# Mutating an antibody against a GntR-type helix-turn-helix protein

The target is an HTH gntR-type domain-containing protein from Nocardiopsis ansamitocini.

Target sequence: MVSGAPIAVSSPGGTDALTGRLKGWSAGPGALYRKLAAALARLVEEGSLAKGERLPSERVLATALGISRTTVVAAYNELRAAGVLDGRKGSGARVDRHR

Starting antibody Fv, each chain numbered sequentially: VH: QVQLVQSGAEVKKPGASVKVSCETSGYTFTSYGYSWVRQAPGHGLEWMGWIVPKFGITNYAQKLQGRVTMTTDTSTSTAYMELRSLRSDDTAVYYCARIYFPDFTLDYWGQGTLVTVSS VL: DIQMTQSPSSVSASVGDRVTITCRASQGIDDDLAWFQHKPGKAPKLLIYAADNLESGVPSRFSGSGSGTDFTLTISSLQPEDFATYYCQQNYLDWHTFGQGTRLEIK

Folding the sequences together gives this model.
């Protein structure tokens, strides 16, 4: 139990709490969207992002991280393809509840 | 009033380094990113890379990897670009530009800094 | 890397003419395309962002269109002050490359 407490992303300050848990996410070589996807997947795996939790919109997270909207879109799409985020139409950026 | 004011022209020898500053005013420095763009004589605009001070995120053009470093100093609201191992084809006007999120648009530009590399 | 190809390389036109400049991306970039005007001795000036959004203070004779890979800048009625080189720039993902430029000369 070394992972941090669950992040209440939809609460006030939730985006800032999420970006705080992403500290260091961009380190190392490779495309930013892949590193962001990996960091978010790690937070889901360790329970910091709970099943069913809604992540910030692509524009909100892009502004909060200081990266392009399309980098976040690509990261979220990679997470949907991997089953980390719900892939159903209209589900938004929500952590899959059935994993 | 948004302003980006760059350091003055420089003349360098091949193999040297140059560090161009971009001092900003009229807005909150850390709410934006900074892109560097250059134009060699007779050529078009060439993107060099960008930096986001809030998280220290950088991205550099592939051809410049290993030779360029972009930094910021939030206490002076200044962005910097350092280019090492200068060659004659690095002679150019170097611009800094402010990045507006999330569309990553370059909405305000510095006046440009001429860097001449000659033996 | 996403390559941006502009055409034509140069265009000569008269005041009052409609001018169209195109930009093609080597892969899909959604609407992440900006247009810049660049005059000698001055910094580039943002005209259009996100393919079709006019930047504040830019005359309405400038317009942009397109998405995916094919983009167009249009000047509906050319003015003497529009003599410049025009660049597209993609800002999709991490690398933000410029097209090679289109020089607009007024007859």
């Amino acid at each position: 139990m070394v992972s941090g407490a669950p992040i209440a992303v939809s609460s006030p300050g939730g985006t800032d709490a999420l970006t705080g848990r992403l500290k260091g996410w961009s380190a190392g070589p490779g495309a930013l969207y892949r590193k962001l996807a990996a960091a978010l997947a790690r937070l889901v795996e360790e329970g910091s992002l709970a099943k069913g939790e809604r992540l910030p919109s692509e524009r909100v997270l892009a502004t909060a991280l200081g990266i392009s909207r399309t980098t976040v879109v690509a990261a979220y799409n990679e997470l949907r393809a991997a089953g980390v985020l719900d892939g159903r139409k209209g589900s938004g950026a929500r952590v899959d509840r059935h994993r | 009033q948004v302003q980006l004011v760059q350091s003055g022209a420089e003349v360098k020898k091949p193999g040297a380094s140059v560090k161009v500053s971009c001092e900003t005013s009229g807005y909150t420095f850390t709410s934006y990113g900074y892109s560097w763009v250059r134009q060699a004589p007779g050529h078009g605009l060439e993107w060099m890379g960008w930096i986001v001070p809030k998280f220290g995120i950088t991205n550099y053009a592939q051809k410049l990897q290993g030779r360029v470093t972009m930094t910021t100093d939030t206490s002076t609201s200044t962005a910097y670009m350092e280019l090492r191992s200068l060659r004659s084809d690095d002679t150019a006007v170097y611009y800094c530009a402010r990045i507006y999120f999330p569309d990553f648009t370059l909405d305000y530009w510095g006046q440009g800094t001429l860097v001449t590399v000659s033996s | 890397d996403i390559q941006m190809t502009q055409s034509p390389s140069s265009v000569s036109a008269s005041v009052g003419d409609r001018v169209t400049i195109t930009c093609r991306a080597s892969q899909g970039i959604d609407d992440d395309l900006a247009w810049f005007q660049h005059k000698p001795g001055k910094a580039p000036k943002l005209l259009i962002y996100a393919a079709d959004n006019l930047e504040s203070g830019v005359p309405s004779r400038f317009s942009g269109s397109g998405s995916g890979t094919d983009f167009t800048l249009t000047i509906s009625s050319l003015q003497p002050e529009d003599f410049a080189t025009y660049y597209c720039q993609q800002n999709y993902l991490d690398w933000h490359t410029f097209g090679q430029g289109t020089r607009l000369e007024i007859k």

All structures and binding outcomes here are computed predictions, not laboratory measurements.

## The heavy and light CDR loops

Problem: Is binding impaired by mutating heavy serine 31 to glycine, tyrosine 100 to valine and phenylalanine 101 to tyrosine?

Solution: Not at all; predicted binding improves, making this mutant the running best. Heavy positions 31 and 100 have no lasting target contact before or after. In CDR-H3, Tyr101 keeps the old ring's contacts with target Thr63 and Gly66, while heavy Pro102 gains packing and Asp103 a salt bridge with target Arg69. No single mutation can be credited.

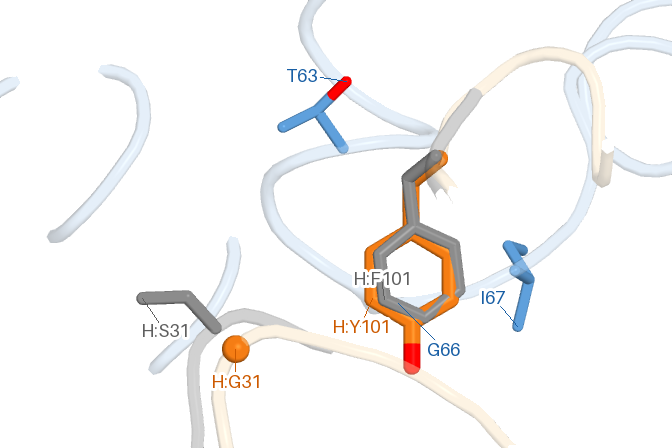
Heavy phenylalanine 101 to tyrosine and serine 31 to glycine, with old side chains gray, new ones orange and target Thr63, Gly66 and Ile67 blue. Each close-up shows one of several predicted models, with close polar atoms joined by dashes; the text goes by what most predictions agree on, which may be fewer bonds.

Problem: Would light tryptophan 95 to threonine be worth keeping?

Solution: Yes, modelled binding improves, and the mutation is carried forward. Neither side chain at this CDR-L3 position touches the target consistently, so contacts do not explain the gain.

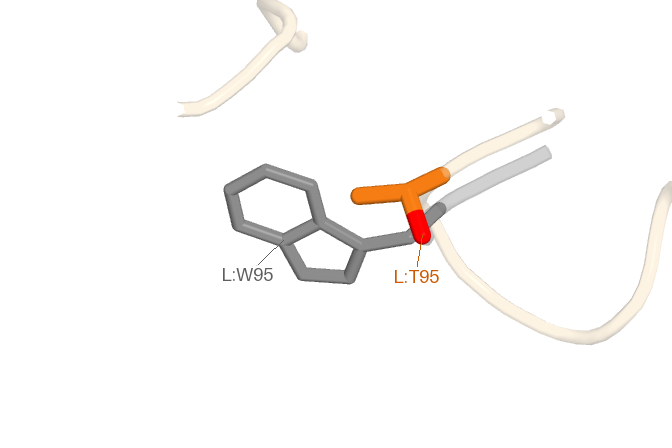
Light tryptophan 95 to threonine, with no target residue close enough to draw.

Problem: Does mutating heavy phenylalanine 55 to leucine, heavy isoleucine 57 to valine and light leucine 93 to aspartate help or harm?

Solution: It helps in the prediction, and all three join the running best. The pose shifts. In CDR-H2, position 55 moves from target Leu65 to Lys23, and position 57 trades Leu32 for Trp25 while keeping Ser26. Light Leu93 lay against target Tyr33 and Thr70, with a backbone hydrogen bond to the latter; Asp93 only grazes Ser68 and Thr70.

Heavy Tyr101 loses target Thr63, and heavy Pro102 loses Arg59 and its backbone bond to Arg69. Light Asp94, however, gains packing and hydrogen bonds with target Ser68, which may outweigh those losses.

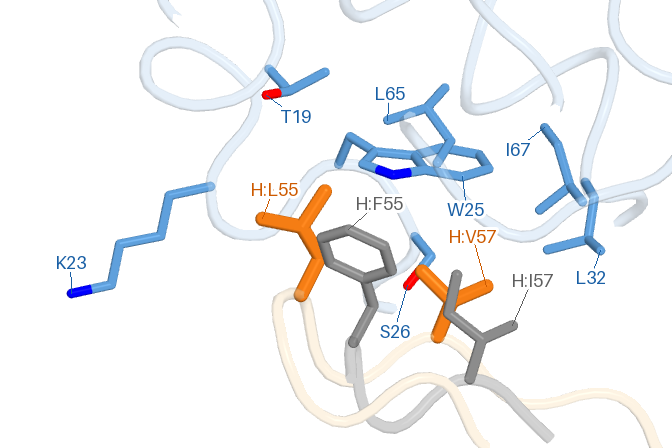
Heavy isoleucine 57 to valine and phenylalanine 55 to leucine, near target Lys23, Trp25, Ser26, Leu32 and Leu65.

## Around target Leu32, Gly66 and Ser68

Problem: Could you say whether light aspartate 94 to phenylalanine is favourable?

Solution: No, it is predicted to be strongly unfavourable and is dropped. Asp94 rests against target Leu32 and Ser68, hydrogen bonding to the Ser68 backbone and the Ser68 and Thr71 side chains. A phenyl ring cannot replace those bonds, and the mutant has no reliable pose.

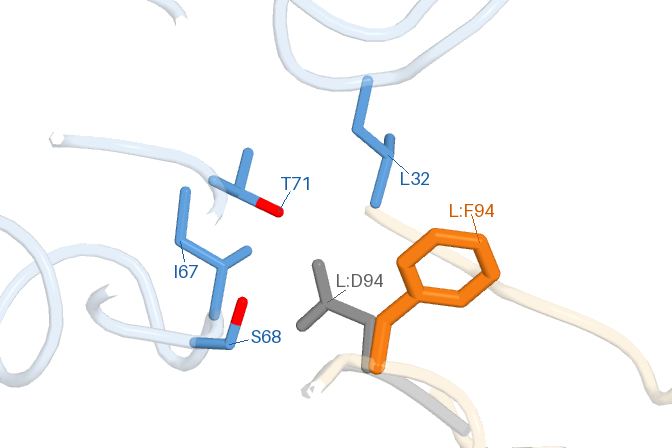
Light aspartate 94 to phenylalanine, overlaid on the earlier pose beside target Leu32, Ser68 and Thr71.

Problem: Is binding impaired by heavy asparagine 59 to leucine together with light aspartate 94 to asparagine?

Solution: Yes, severely in the model, so neither is kept. Heavy Asn59 sits against target Leu32, and the mutant cannot be placed with confidence. At light 94, an amide replaces a hydrogen bond acceptor with a donor, possibly upsetting the bonds to target Ser68 and Thr71, but either mutation could be responsible.

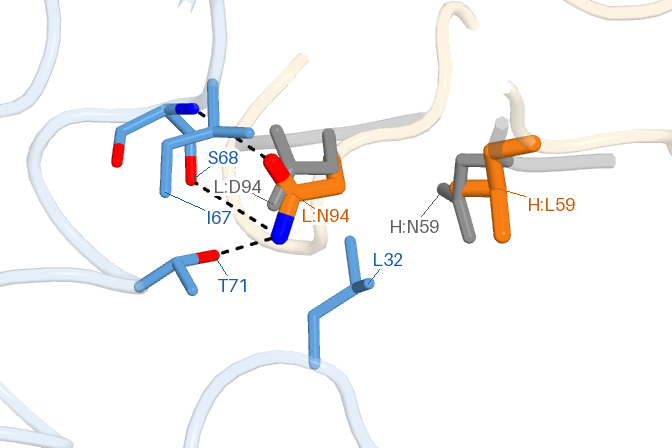
Light aspartate 94 to asparagine and heavy asparagine 59 to leucine, near target Leu32, Ser68 and Thr71.

Problem: If heavy tyrosine 101 to glutamine were adopted, would it be worth keeping?

Solution: No, computed binding declines sharply. Tyr101 lies against target Gly66. The pose shifts, and Gln101 instead meets target Ala5, Pro6 and Ile7, forming backbone hydrogen bonds with Gly4 and Ala5. These new contacts apparently cannot replace a flat ring over the backbone that glycine leaves exposed.

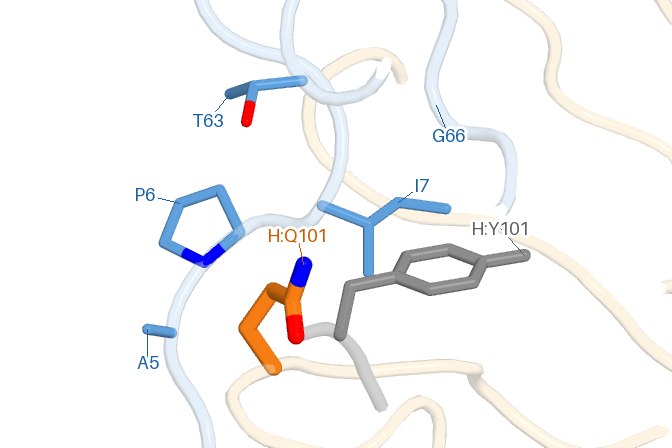
Heavy tyrosine 101 to glutamine, with target Ala5, Pro6, Ile7, Thr63 and Gly66.

Problem: Plainly, does heavy tryptophan 50 to histidine help or harm?

Solution: It harms predicted binding greatly and is discarded. Trp50, in CDR-H2, only brushes target Leu32, Gly66 and Ile67, yet the mutant has no dependable pose. The large indole may fill a nonpolar space or brace nearby loops in a way that smaller, more polar histidine cannot.

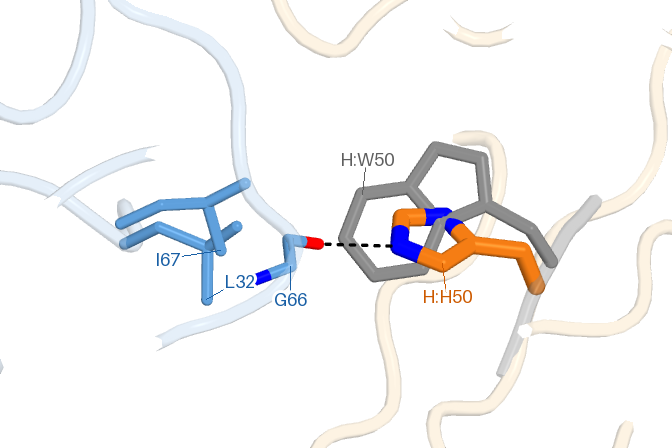
Heavy tryptophan 50 to histidine, near target Leu32, Gly66 and Ile67.

Problem: Is it favourable to combine heavy phenylalanine 104 to serine, light aspartate 93 to glutamine and light aspartate 94 to histidine?

Solution: No, the prediction is far worse, and the running best stands. The mutations remove the heavy ring that meets target Gly66 and Ile67, the light aspartate skimming Ser68 and Thr70, and the one bonded to Ser68 and Thr71. No convincing pose remains, and the blame cannot be apportioned.

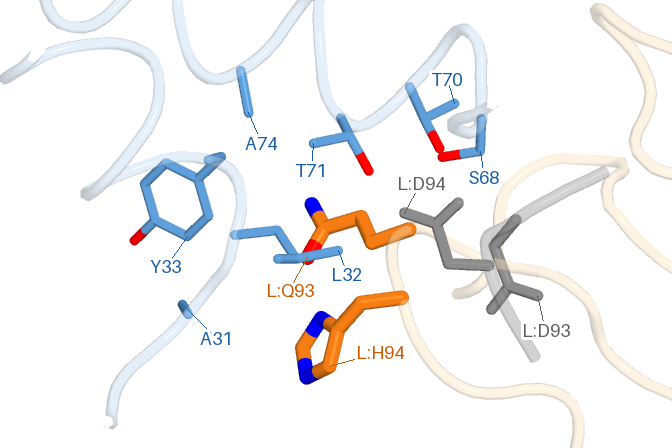
Light aspartate 94 to histidine and aspartate 93 to glutamine, near target Leu32, Tyr33, Ser68, Thr70 and Thr71.

## CDR-L3 and CDR-H3

Problem: Is binding impaired by light tyrosine 92 to aspartate?

Solution: Yes, it is expected to weaken, so tyrosine stays. The ring's contact with target Thr70 gives way to a hydrogen bond from the binder's backbone to that residue. Covering the threonine seems to be worth more than this bond.

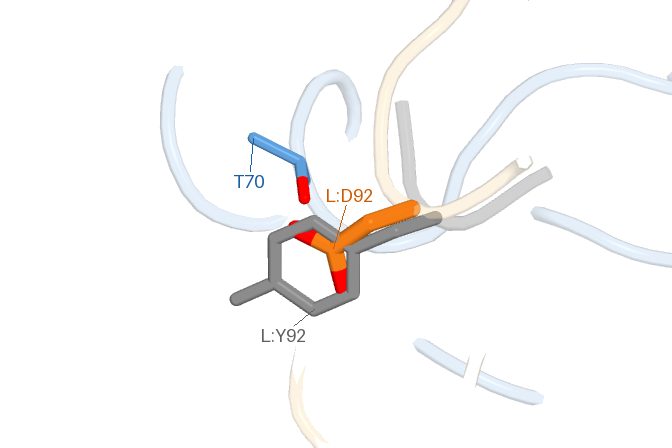
Light tyrosine 92 to aspartate, beside target Thr70.

Problem: Would heavy aspartate 103 to glutamate be worth adopting?

Solution: Yes, predicted binding improves, giving a new running best. Asp103 no longer holds its earlier salt bridges, and Glu103 has no persistent target contact either. The side chain lengthens and keeps its charge, but the contacts offer no reason for the gain.

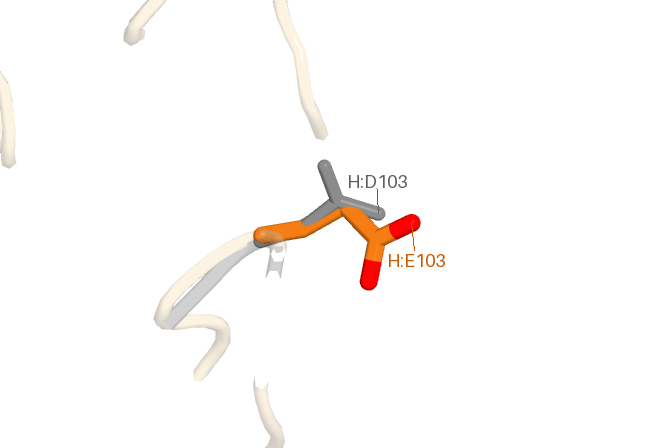
Heavy aspartate 103 to glutamate, with no target residue close enough to draw.

Problem: Does returning heavy tyrosine 101 to phenylalanine help or harm?

Solution: It harms modelled binding, and Tyr101 is retained. Both rings lie against target Gly66. The hydroxyl evidently contributes something, although the contacts do not show what. Phenylalanine costs less than glutamine did, consistent with the ring doing much of the work.

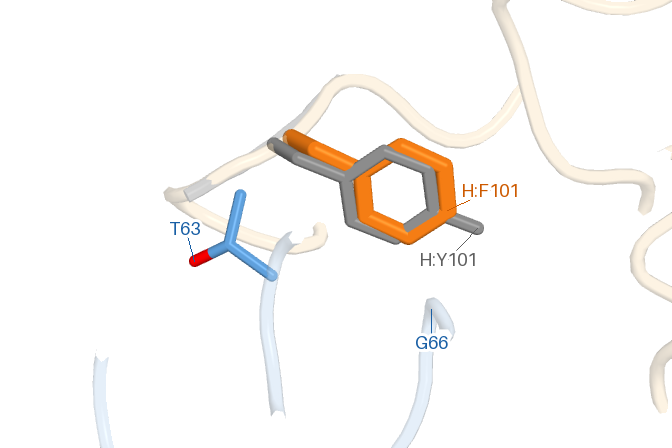
Heavy tyrosine 101 to phenylalanine, with target Thr63 and Gly66.

Problem: Could you say whether heavy phenylalanine 104 to aspartate favours binding?

Solution: It does not; computed binding falls steeply, and the mutant is set aside. Phe104 contacts target Gly66 and Ile67, whereas Asp104 yields no trustworthy pose. A charge is probably costly in these nonpolar surroundings.

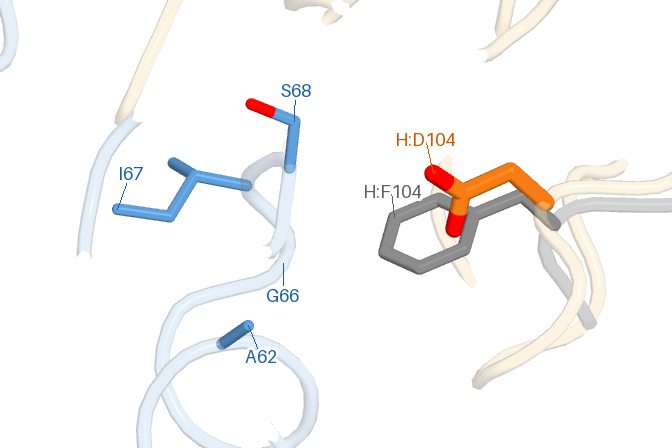
Heavy phenylalanine 104 to aspartate, near target Ala62, Gly66, Ile67 and Ser68.

Problem: Is binding impaired by light aspartate 93 to glutamine on its own?

Solution: Yes, badly in the prediction, so Asp93 stays. It makes only glancing contact with target Ser68 and Thr70, yet glutamine leaves the pose uncertain. Such slight contacts do not explain the loss; perhaps the short, charged side chain helps position neighbouring light Asp94.

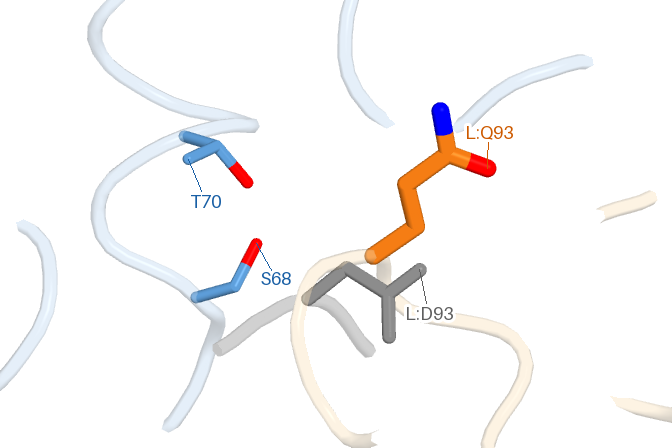
Light aspartate 93 to glutamine, beside target Ser68 and Thr70.

## CDR-H2 and its partner loops

Problem: Would heavy glycine 56 to tyrosine with heavy phenylalanine 104 to valine be worth keeping?

Solution: Yes, predicted binding improves, and both enter the running best. Position 56 just skims target Ser26 before and after, while Val104 gives up the ring's contacts with Gly66 and Ile67. Contacts do not explain the gain, and neither mutation is isolated. Still, the ring at 104 is dispensable here, suggesting that aspartate's problem was its charge more than its size.

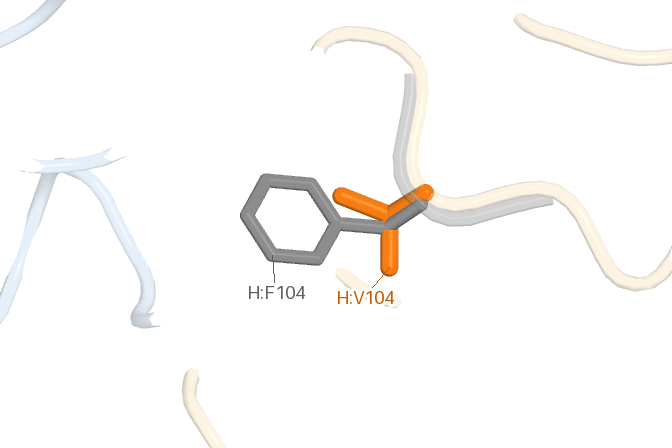
Heavy phenylalanine 104 to valine, with the old binder overlaid on the new pose and no target residue close enough to draw.

Problem: Plainly, does heavy leucine 55 to aspartate help or harm?

Solution: It does great harm in the model and is not kept. Leu55 rests against target Lys23, but aspartate gives no credible pose despite the opposite charges. The leucine probably uses lysine's hydrocarbon stem, a poor partner for a carboxylate.

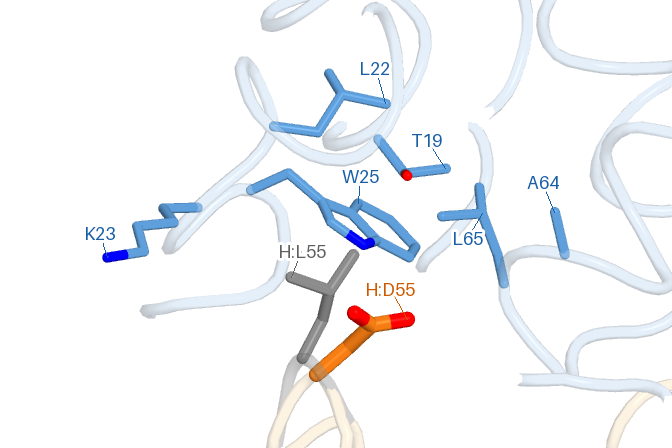
Heavy leucine 55 to aspartate, overlaid on the earlier pose near target Thr19, Leu22, Lys23, Trp25 and Leu65.

Problem: Is heavy leucine 55 to methionine a favourable change?

Solution: No, expected binding declines, though less than with aspartate, and leucine remains. Met55 keeps target Lys23 and also reaches Thr19, Leu22 and Leu65. Wider contact need not mean a better fit: the flexible chain may cost more to hold still than branched leucine.

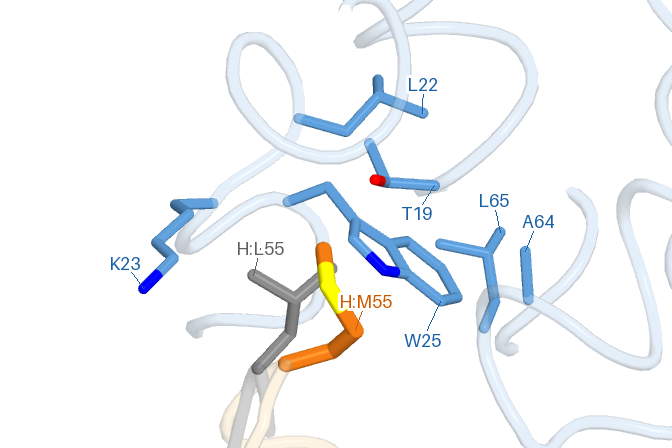
Heavy leucine 55 to methionine, among target Thr19, Leu22, Lys23 and Leu65.

Problem: Is binding impaired by heavy leucine 55 to histidine, heavy tyrosine 101 to phenylalanine and light tyrosine 92 to lysine?

Solution: Yes, the predicted loss is large, and the running best is unchanged. The original residues meet target Lys23, Ile7 with Gly66, and Thr70, respectively; the mutant has no well-defined pose. Each position has already proved sensitive, so all three mutations may contribute.

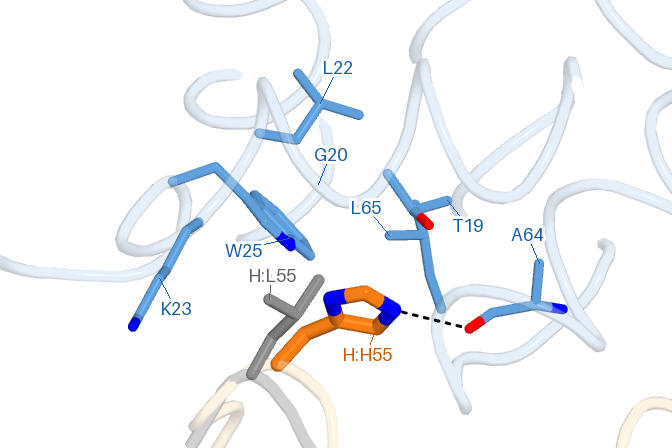
Heavy leucine 55 to histidine, near target Thr19, Leu22, Lys23, Trp25 and Leu65.

## What the target wants

The best design overall is the mutant that added heavy Tyr56 and Val104. It is predicted to bind far better than the start, with a confidently modelled interface.

Final sequence: VH: QVQLVQSGAEVKKPGASVKVSCETSGYTFTGYGYSWVRQAPGHGLEWMGWIVPKLYVTNYAQKLQGRVTMTTDTSTSTAYMELRSLRSDDTAVYYCARIVYPEVTLDYWGQGTLVTVSS VL: DIQMTQSPSSVSASVGDRVTITCRASQGIDDDLAWFQHKPGKAPKLLIYAADNLESGVPSRFSGSGSGTDFTLTISSLQPEDFATYYCQQNYDDTHTFGQGTRLEIK

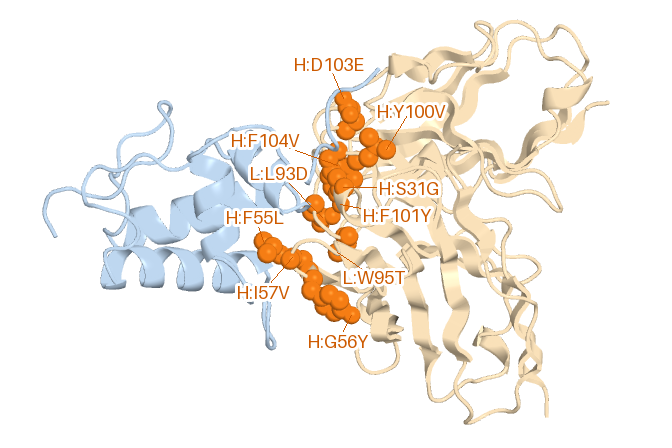
The final complex, with the target pale blue, the binder pale orange and side chains that differ from the start as orange spheres.

On the light chain, the predictions favour Asp94 hydrogen bonding to target Ser68 and Thr71, a second aspartate at 93, and the Tyr92 ring against target Thr70.

On the heavy chain, they favour Tyr101 over target Ile7 and Gly66, bulky Trp50 at Leu32, and nonpolar, branched Leu55 against Lys23. Heavy Val52 at target Gly66, Val57 at Trp25 and Ser26, and Asn59 at Leu32 complete the interface, though none is tested alone. Light Thr95 and heavy Glu103 are favoured without steady contact, and heavy 104 appears to suit a nonpolar residue.

The predictions argue against replacing either of those light aspartates, putting an acid at heavy 55, heavy 104 or light 92, and trading the rings at heavy 50 and 101 for smaller polar side chains, even when a replacement makes new contacts.